Interviewer: The target is TsaB, the dimerization subunit of the tRNA threonylcarbamoyltransferase complex, from the Terrabacteria group: MKRLLFDVSTNVMFVGYSKGDILIDFSIRIATRDHAKYLVDRIDQVLRRNKIKIDDIQEIIIGYGPGSYTGLRIAVTVGKMLAYTKQITLRTVSSLYFMTSGYEGKVVALIDARRGHVFSAVYKNGKVILPDGYRRLSDLSELPEYKLARTVFIDDRHFEINPKRIIEHSTIVDNIDDLTPNYLRRTEAETLHDQKSNT

The starting nanobody, numbered sequentially along its chain, is: DVQLVESGGGLVQPGGSLRLSCAASGDTSSIIAMGWYRQAPGKQRELVATILSPSIIIYADSVKGRFTISRDNAKNTVYLQMNSLRPEDTAVYYCNAVSLRPNGEQHNYWGQGTLVTVSS

Modelled complex:
Amino acid sequence: MKRLLFDVSTNVMFVGYSKGDILIDFSIRIATRDHAKYLVDRIDQVLRRNKIKIDDIQEIIIGYGPGSYTGLRIAVTVGKMLAYTKQITLRTVSSLYFMTSGYEGKVVALIDARRGHVFSAVYKNGKVILPDGYRRLSDLSELPEYKLARTVFIDDRHFEINPKRIIEHSTIVDNIDDLTPNYLRRTEAETLHDQKSNT
Amino acid sequence: DVQLVESGGGLVQPGGSLRLSCAASGDTSSIIAMGWYRQAPGKQRELVATILSPSIIIYADSVKGRFTISRDNAKNTVYLQMNSLRPEDTAVYYCNAVSLRPNGEQHNYWGQGTLVTVSS
Repeated sequence: MKRLLFDVSTNVMFVGYSKGDILIDFSIRIATRDHAKYLVDRIDQVLRRNKIKIDDIQEIIIGYGPGSYTGLRIAVTVGKMLAYTKQITLRTVSSLYFMTSGYEGKVVALIDARRGHVFSAVYKNGKVILPDGYRRLSDLSELPEYKLARTVFIDDRHFEINPKRIIEHSTIVDNIDDLTPNYLRRTEAETLHDQKSNT
Repeated sequence: DVQLVESGGGLVQPGGSLRLSCAASGDTSSIIAMGWYRQAPGKQRELVATILSPSIIIYADSVKGRFTISRDNAKNTVYLQMNSLRPEDTAVYYCNAVSLRPNGEQHNYWGQGTLVTVSS
């Protein structure tokens, strides 16, 4: 099965082409600011140099968040456009999972969320130990799940890709028109509100 | 804003050909895709073709092999070559541009439409 995999949640734009569980080719862009044209261009380059067209792709897997507001909208918009005719299955996966899927052992995956906060999760050999969350960076040292873990602040020097793990962890998008990025930030505000309501 | 100006519609016999053109002007720097949709009387608007890049072209199944979309980036113009036209292709054809601005806002722009009638 031929797949495209891409994530634009950080300063790393990753575009991969896989056959089955094997990453055949990829392209990376490193930038502080991205445009959808650069993602489209990277996808086009990967297809062209592998002598395939978009019609040859059966599935697309996107990192749909958490991460950069602009980057997430780029990835989701392009993914929806490519899957519009429903000849291509669209799948989503956590961007924290996507960009750290290749690390072995216990990993704390982090994306900067500004103002002393991070988007974070803890994985061990591709299995979720602590789900995605919007957290204060200063609070992380108190979580037992973070003990003895490699900390990965995802950026241009700190990511590893395992397409088999990404494929297995991904979720099919049944209604493409309803797909929106996973922003997470409302979850922290909603959690505080729910705690007050329970007391 | 983006303005789209369509041309090339008309009356044609079954089996005939038409070429549609759509020129984009204004703030075109954020356009990531251009294409064509159509709407027949009493039907919902449907995709005909969209082009993101030379290797990323999407056609509706109903037009594959008969219609060809192309884009001249220097002129911000998209073309639809329609061959082997059928009465079922009769519709108003709308040019579409998808813009994704640096602030993450997505905008869809539409032309006024051009009528294609396939009739003997």

Designer: Every structure and outcome here is computed, and none is measured.

Interviewer: What do Leu100Met and Gly104Asn do in the binder's CDR3?

Designer: Together they are predicted to stabilize the complex, so this mutant becomes the parent. Met100 keeps leucine's contacts with the target's Ala36, Ile74 and Thr77 and also reaches Arg73, perhaps because it is longer and more flexible. Asn104 retains glycine's backbone hydrogen bond to Arg73. Neither change can take the credit alone.

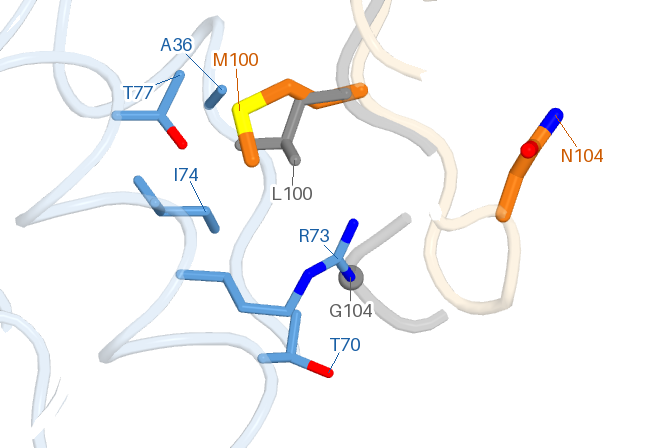
Leu100Met and Gly104Asn near the target's Ala36, Arg73, Ile74 and Thr77, with old side chains gray, new ones orange and target residues blue. Each close-up shows one of several predicted models, with close polar atoms joined by dashes; the text goes by what most predictions agree on, which may be fewer bonds.

Interviewer: And Thr28Val in CDR1 with Leu52Val in CDR2?

Designer: Predicted affinity is much lower. Thr28 only grazes the target's Lys37, and valine finds no steady partner. Val52 still meets the target's Val40 and Met81, but the binder's framework loses its contacts with Tyr84 and Gln87. A shorter side chain at 52 may seat the binder differently.

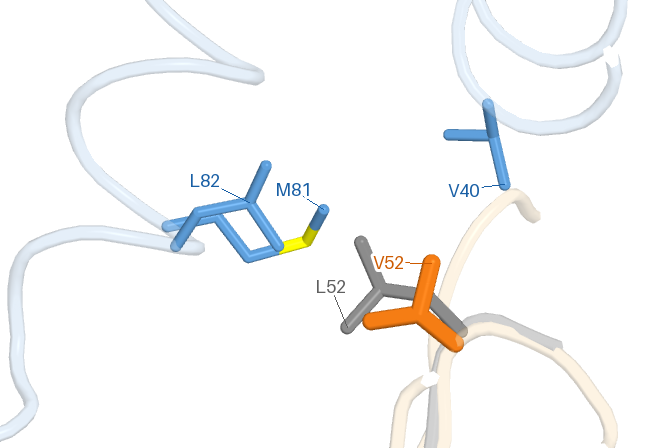
Leu52Val with the target's Val40, Met81 and Leu82.

Interviewer: What about Met100Trp and Glu105Trp?

Designer: That mutant comes out far behind in the prediction. Trp100 touches the same target residues as methionine. Trp105 rests against the target's Arg73, giving up the hydrogen bond from glutamate to the target's Tyr69. That loss, or the bulk of the rings, could be responsible.

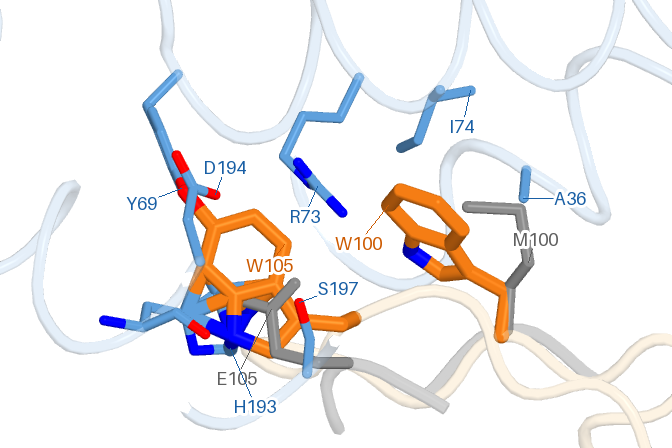
Met100Trp and Glu105Trp with target residues including Ala36, Tyr69, Arg73 and Ile74.

Interviewer: How do Ile32Met in CDR1 and Ile56Leu in CDR2 fare?

Designer: They are predicted to destabilize the complex greatly. Met32 keeps the target's Ala36 but trades Lys37 and Met81 for Thr77. Leu56 stays against the target's Ile43, Asp44 and Ile54 but loses its Leu47. All these side chains are hydrophobic, so shape seems to matter.

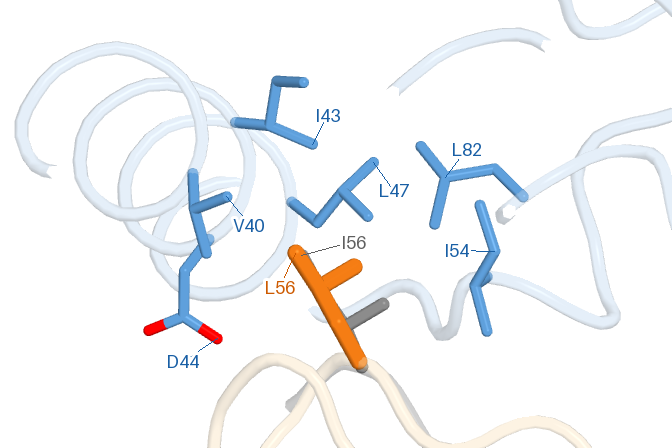
Ile56Leu with target residues including Ile43, Asp44, Leu47 and Ile54.

Interviewer: What happens with Thr28Pro and, in CDR2, Ser55Asn?

Designer: Predicted affinity is about the same, and the parent stays. Pro28 has no steady contact, but threonine had little to lose. Like serine, Asn55 hydrogen-bonds to the target's Asp44 and lies against Arg48, so another neutral polar residue appears acceptable.

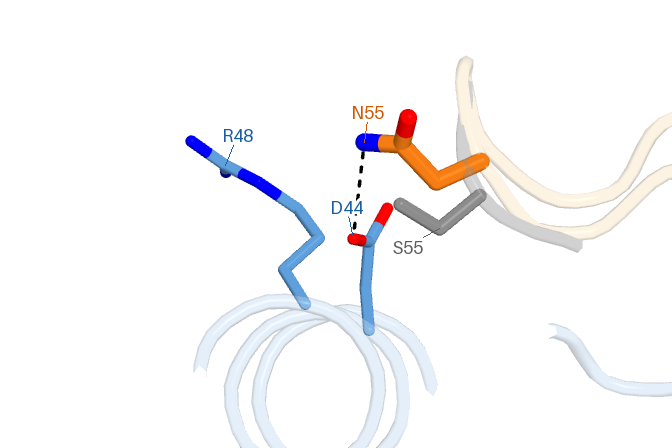
Ser55Asn beside the target's Asp44 and Arg48.

Interviewer: And Ser55Asp, with Met100Leu restoring the original leucine?

Designer: The pair falls far behind in the prediction. Asp55 forms a salt bridge with the target's Arg48, but it also sits close to the negative Asp44, where serine made a hydrogen bond. Repulsion may outweigh the bridge. Leu100 also loses methionine's contacts with the target's Ala36 and Arg73, so either change could contribute.

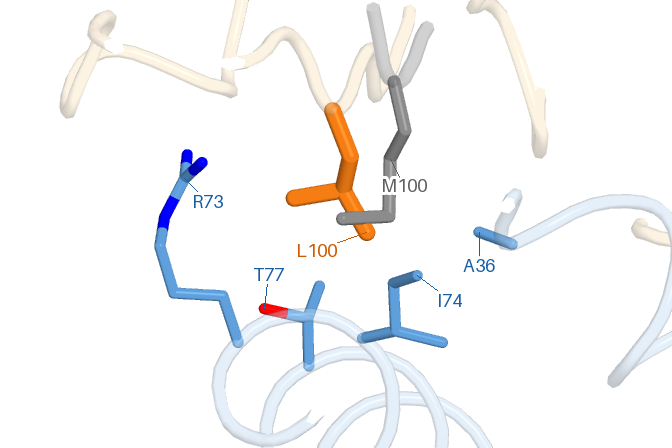
Met100Leu with the target's Ala36, Arg73, Ile74 and Thr77.

Interviewer: What about Ile58Trp in CDR2 and His107Trp in CDR3?

Designer: Predicted affinity drops sharply, and the binder cannot be placed reliably. In the parent, Ile58 nestles against the target's Leu82 and Thr85, while His107 hydrogen-bonds to its Arg73. Tryptophan may be too large at either site, but there are no dependable new contacts to check.

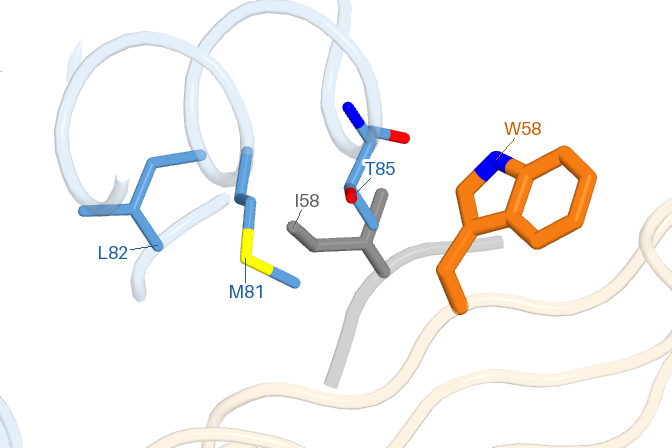
Ile58Trp near the target's Met81, Leu82 and Thr85.

Interviewer: How does CDR2 take Ser53Glu and Tyr59Phe?

Designer: They are predicted to destabilize the complex severely, leaving the binding mode uncertain. Ser53 hydrogen-bonds to the target's Asp44, and glutamate would replace that donor with a like charge. This seems the likelier cause, since Tyr59 only brushes the target's Thr85.

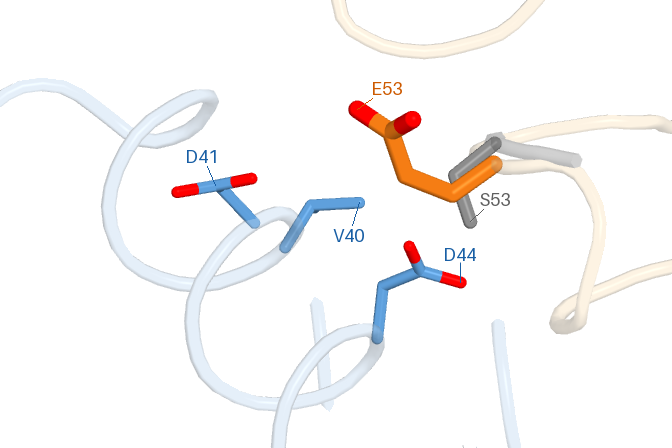
Ser53Glu near the target's Val40, Asp41 and Asp44.

Interviewer: And Ile31Glu in CDR1 with Ser53Asn?

Designer: This mutant comes out far behind, with no trustworthy predicted arrangement. Ile31 has only a marginal contact with the target's Lys37. Asparagine at 53 could still donate a hydrogen bond to Asp44, so serine's small size may matter too, although Glu31 could share the blame.

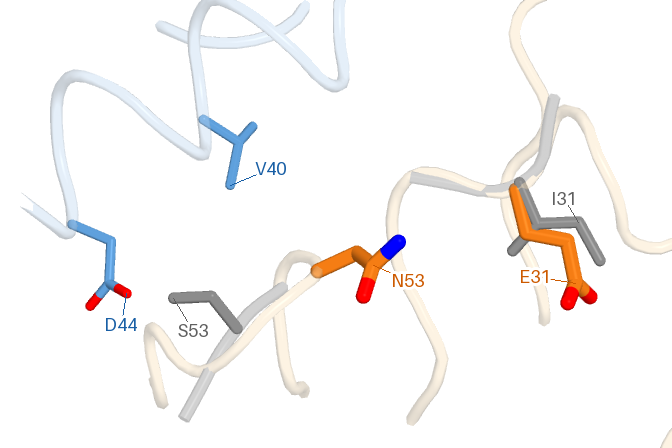
Ser53Asn and Ile31Glu, shown with the target's Val40 and Asp44.

Interviewer: What do Leu52Pro and Ile56Met give?

Designer: A much lower predicted affinity, and no settled position for the binder. The parent's Leu52 covers the target's Val40 and Met81, and Ile56 fits against its Ile43, Asp44, Leu47 and Ile54. Proline may distort CDR2, while methionine lacks isoleucine's compact branching.

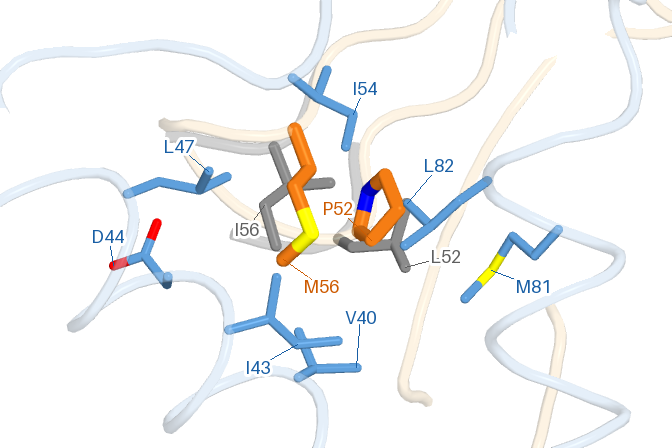
Ile56Met and Leu52Pro with target residues including Val40, Ile43, Ile54 and Met81.

Interviewer: What about Leu52Arg with Ser55Glu?

Designer: The predicted destabilization is large, and the docking is unreliable. Arginine would bring a charge to the hydrophobic spot at the target's Val40 and Met81. Glutamate would put an acid where serine bonds to Asp44. Either could be costly.

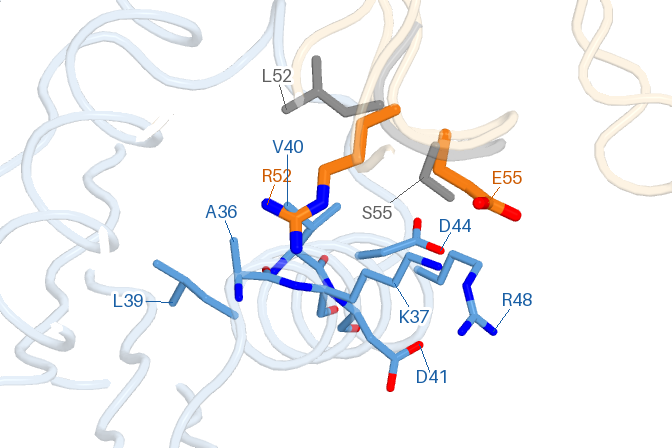
Leu52Arg and Ser55Glu laid onto the parent's pose, near target residues including Val40, Asp44 and Arg48.

Interviewer: And Ser30Phe in CDR1 with Arg101Gly in CDR3?

Designer: This mutant comes out ahead in the prediction and becomes the parent. Ser30 and Arg101 only skim the target's Lys37 and Arg73, respectively. Now Phe30 lies against the target's His35, and the Gly101 backbone hydrogen-bonds to that same loop residue. The binder's Asn104 also gains a bond to the backbone of Asp34. Engaging this target loop seems to outweigh Met100's lost contacts with Arg73 and Ile74.

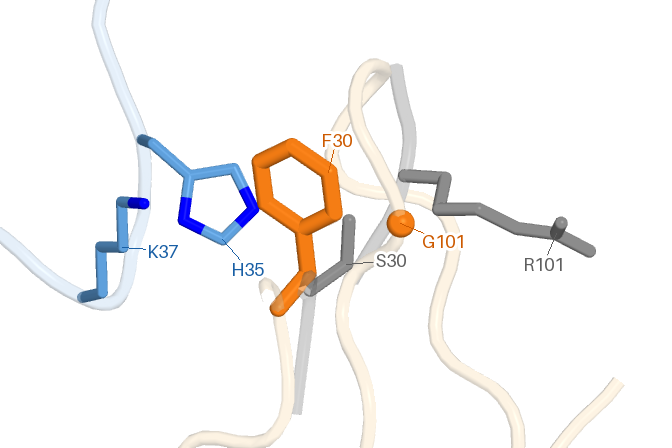
Ser30Phe and Arg101Gly with the target's His35 and Lys37.

Interviewer: How do Ser55Asp and Ile56Glu do on that parent?

Designer: Predicted affinity is far lower, with no credible placement. Ser55 hydrogen-bonds to the target's Asp44, and Ile56 sits against Asp44 and the hydrophobic Ile43 and Ile54. Acids would probably be repelled there, and burying Glu56 would cost it its surrounding water.

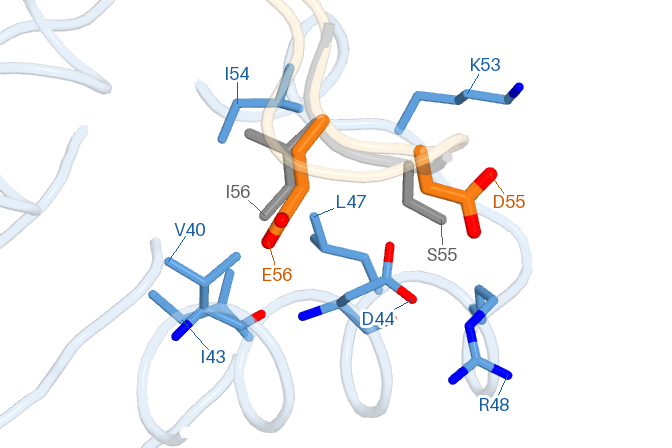
Ile56Glu and Ser55Asp laid onto the parent's pose, near target residues including Ile43, Asp44, Arg48 and Ile54.

Interviewer: What about Leu52Val with Ile56Phe?

Designer: They are predicted to destabilize the complex heavily, and its geometry becomes doubtful. Valine shortens the side chain facing the target's Val40 and Met81, while phenylalanine enlarges the one facing Ile43 and Ile54. Hydrophobicity alone is apparently insufficient.

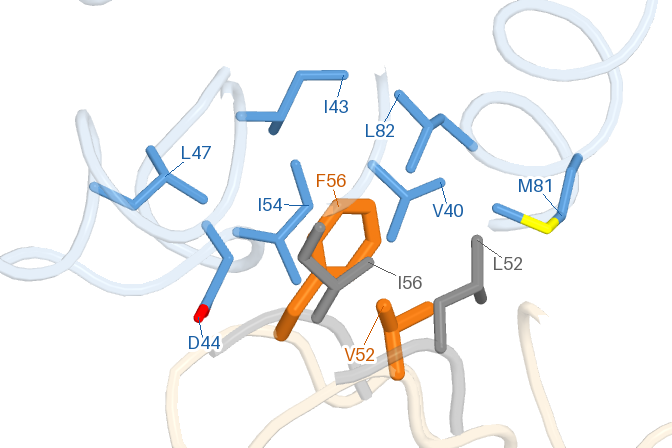
Ile56Phe and Leu52Val with target residues including Val40, Ile43, Ile54 and Met81.

Interviewer: And Ser29Asn in CDR1 with Ser53Arg?

Designer: The mutant lands far behind in the prediction, without a dependable binding mode. Ser29 has scant contact with the target's Lys37. Arginine at 53 could in principle pair with the target's Asp44, but acidic, neutral and basic replacements have now all appeared in losing mutants. All are larger than serine, which suggests limited room.

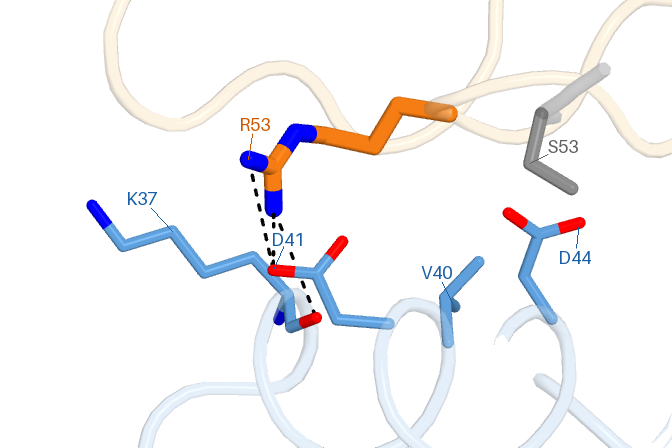
Ser53Arg near the target's Lys37, Val40, Asp41 and Asp44.

Interviewer: What comes of Ser55Ala with Val98Thr in CDR3?

Designer: Predicted affinity is higher, and both changes are carried forward. Ala55 gives up serine's side-chain hydrogen bond to the target's Asp44 but keeps the backbone bonds to Asp44 and Ile54. It sits against the target's Asp44, Leu47 and Arg48, so the hydroxyl looks dispensable. Thr98 touches the target's Met81 as valine did, and the binder's Tyr59 gains a backbone bond to Gln87. Which change helps more is unresolved.

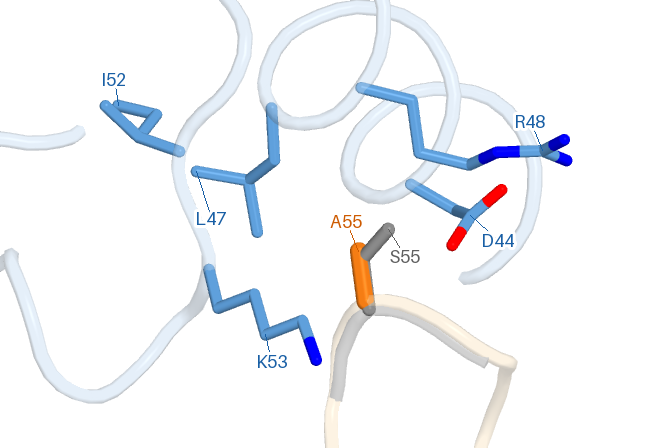
Ser55Ala with target residues including Asp44, Leu47 and Arg48.

Interviewer: How about Ile32Leu and Ile56Leu?

Designer: The pair comes out behind in the prediction. Leu32 keeps the target's Ala36, Lys37 and Met81 and adds Val40. Leu56 holds on to Ile43 and Ile54 but exchanges Asp44 for Val40 and Leu82, and the binder's Ala55 loses the target's Leu47. The contacts don't clearly explain the result, though isoleucine's branching may simply fit better.

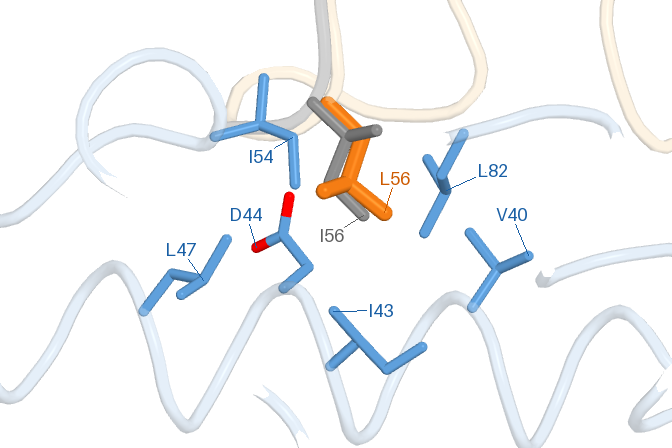
Ile56Leu with target residues including Val40, Ile43, Asp44, Ile54 and Leu82.

Interviewer: And Phe30Ser with Gly101Glu?

Designer: They are predicted to destabilize the complex substantially. Phe30 rests on the target's His35 and Lys37, whereas serine hardly reaches His35. Glu101 lacks glycine's backbone bond to His35 and finds no lasting substitute. The binder's Asn104 also loses its contacts with the target's Asp34, His35 and Ala36, which supports the idea that this stretch matters.

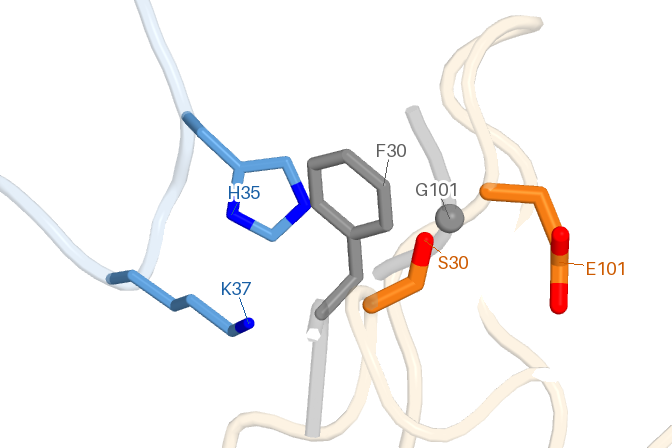
Phe30Ser and Gly101Glu with the target's His35 and Lys37.

Interviewer: Which design is best overall?

Designer: The one carrying Ser30Phe, Ser55Ala, Val98Thr, Leu100Met, Arg101Gly and Gly104Asn. It comes out far ahead of the start in the prediction, with a confidently modelled interface. Its sequence is: DVQLVESGGGLVQPGGSLRLSCAASGDTSFIIAMGWYRQAPGKQRELVATILSPAIIIYADSVKGRFTISRDNAKNTVYLQMNSLRPEDTAVYYCNATSMGPNNEQHNYWGQGTLVTVSS

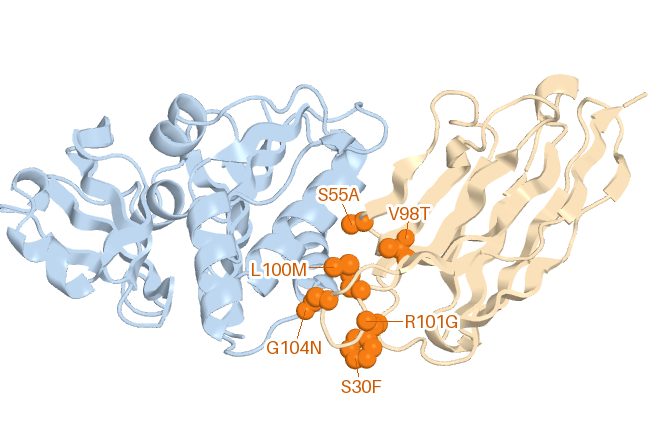
The final complex, with the target pale blue, the binder pale orange and side chains that differ from the start as orange spheres.

Interviewer: So what does this target want from a binder?

Designer: The predictions favor closely fitted aliphatic side chains against its helices. The binder's Ile32 and Leu52 meet the target's Met81, along with Ala36 and Val40 respectively. Ile56 covers the target's Ile43 and Ile54, Ile58 covers Leu82 and Thr85, and Met100 covers Ala36 and Thr77.

Around the target's Asp44, they favor serine at binder position 53 and a small, neutral residue at 55, where alanine keeps the backbone bonds. Around the target's His35, they favor an aromatic ring at 30 and glycine at 101, with Asn104 bonding to the nearby target backbone. The framework contributes too, through the binder's Leu47 against Tyr84 and its Asp61 and Lys64 bonding to Gln87.

The changes came in pairs, so individual preferences remain inferences. With that caution, the predictions argue against acids near the target's Asp44, anything larger than serine at 53, tryptophan at 58 or in the CDR3 positions tried, and even conservative replacements at 32, 52 and 56.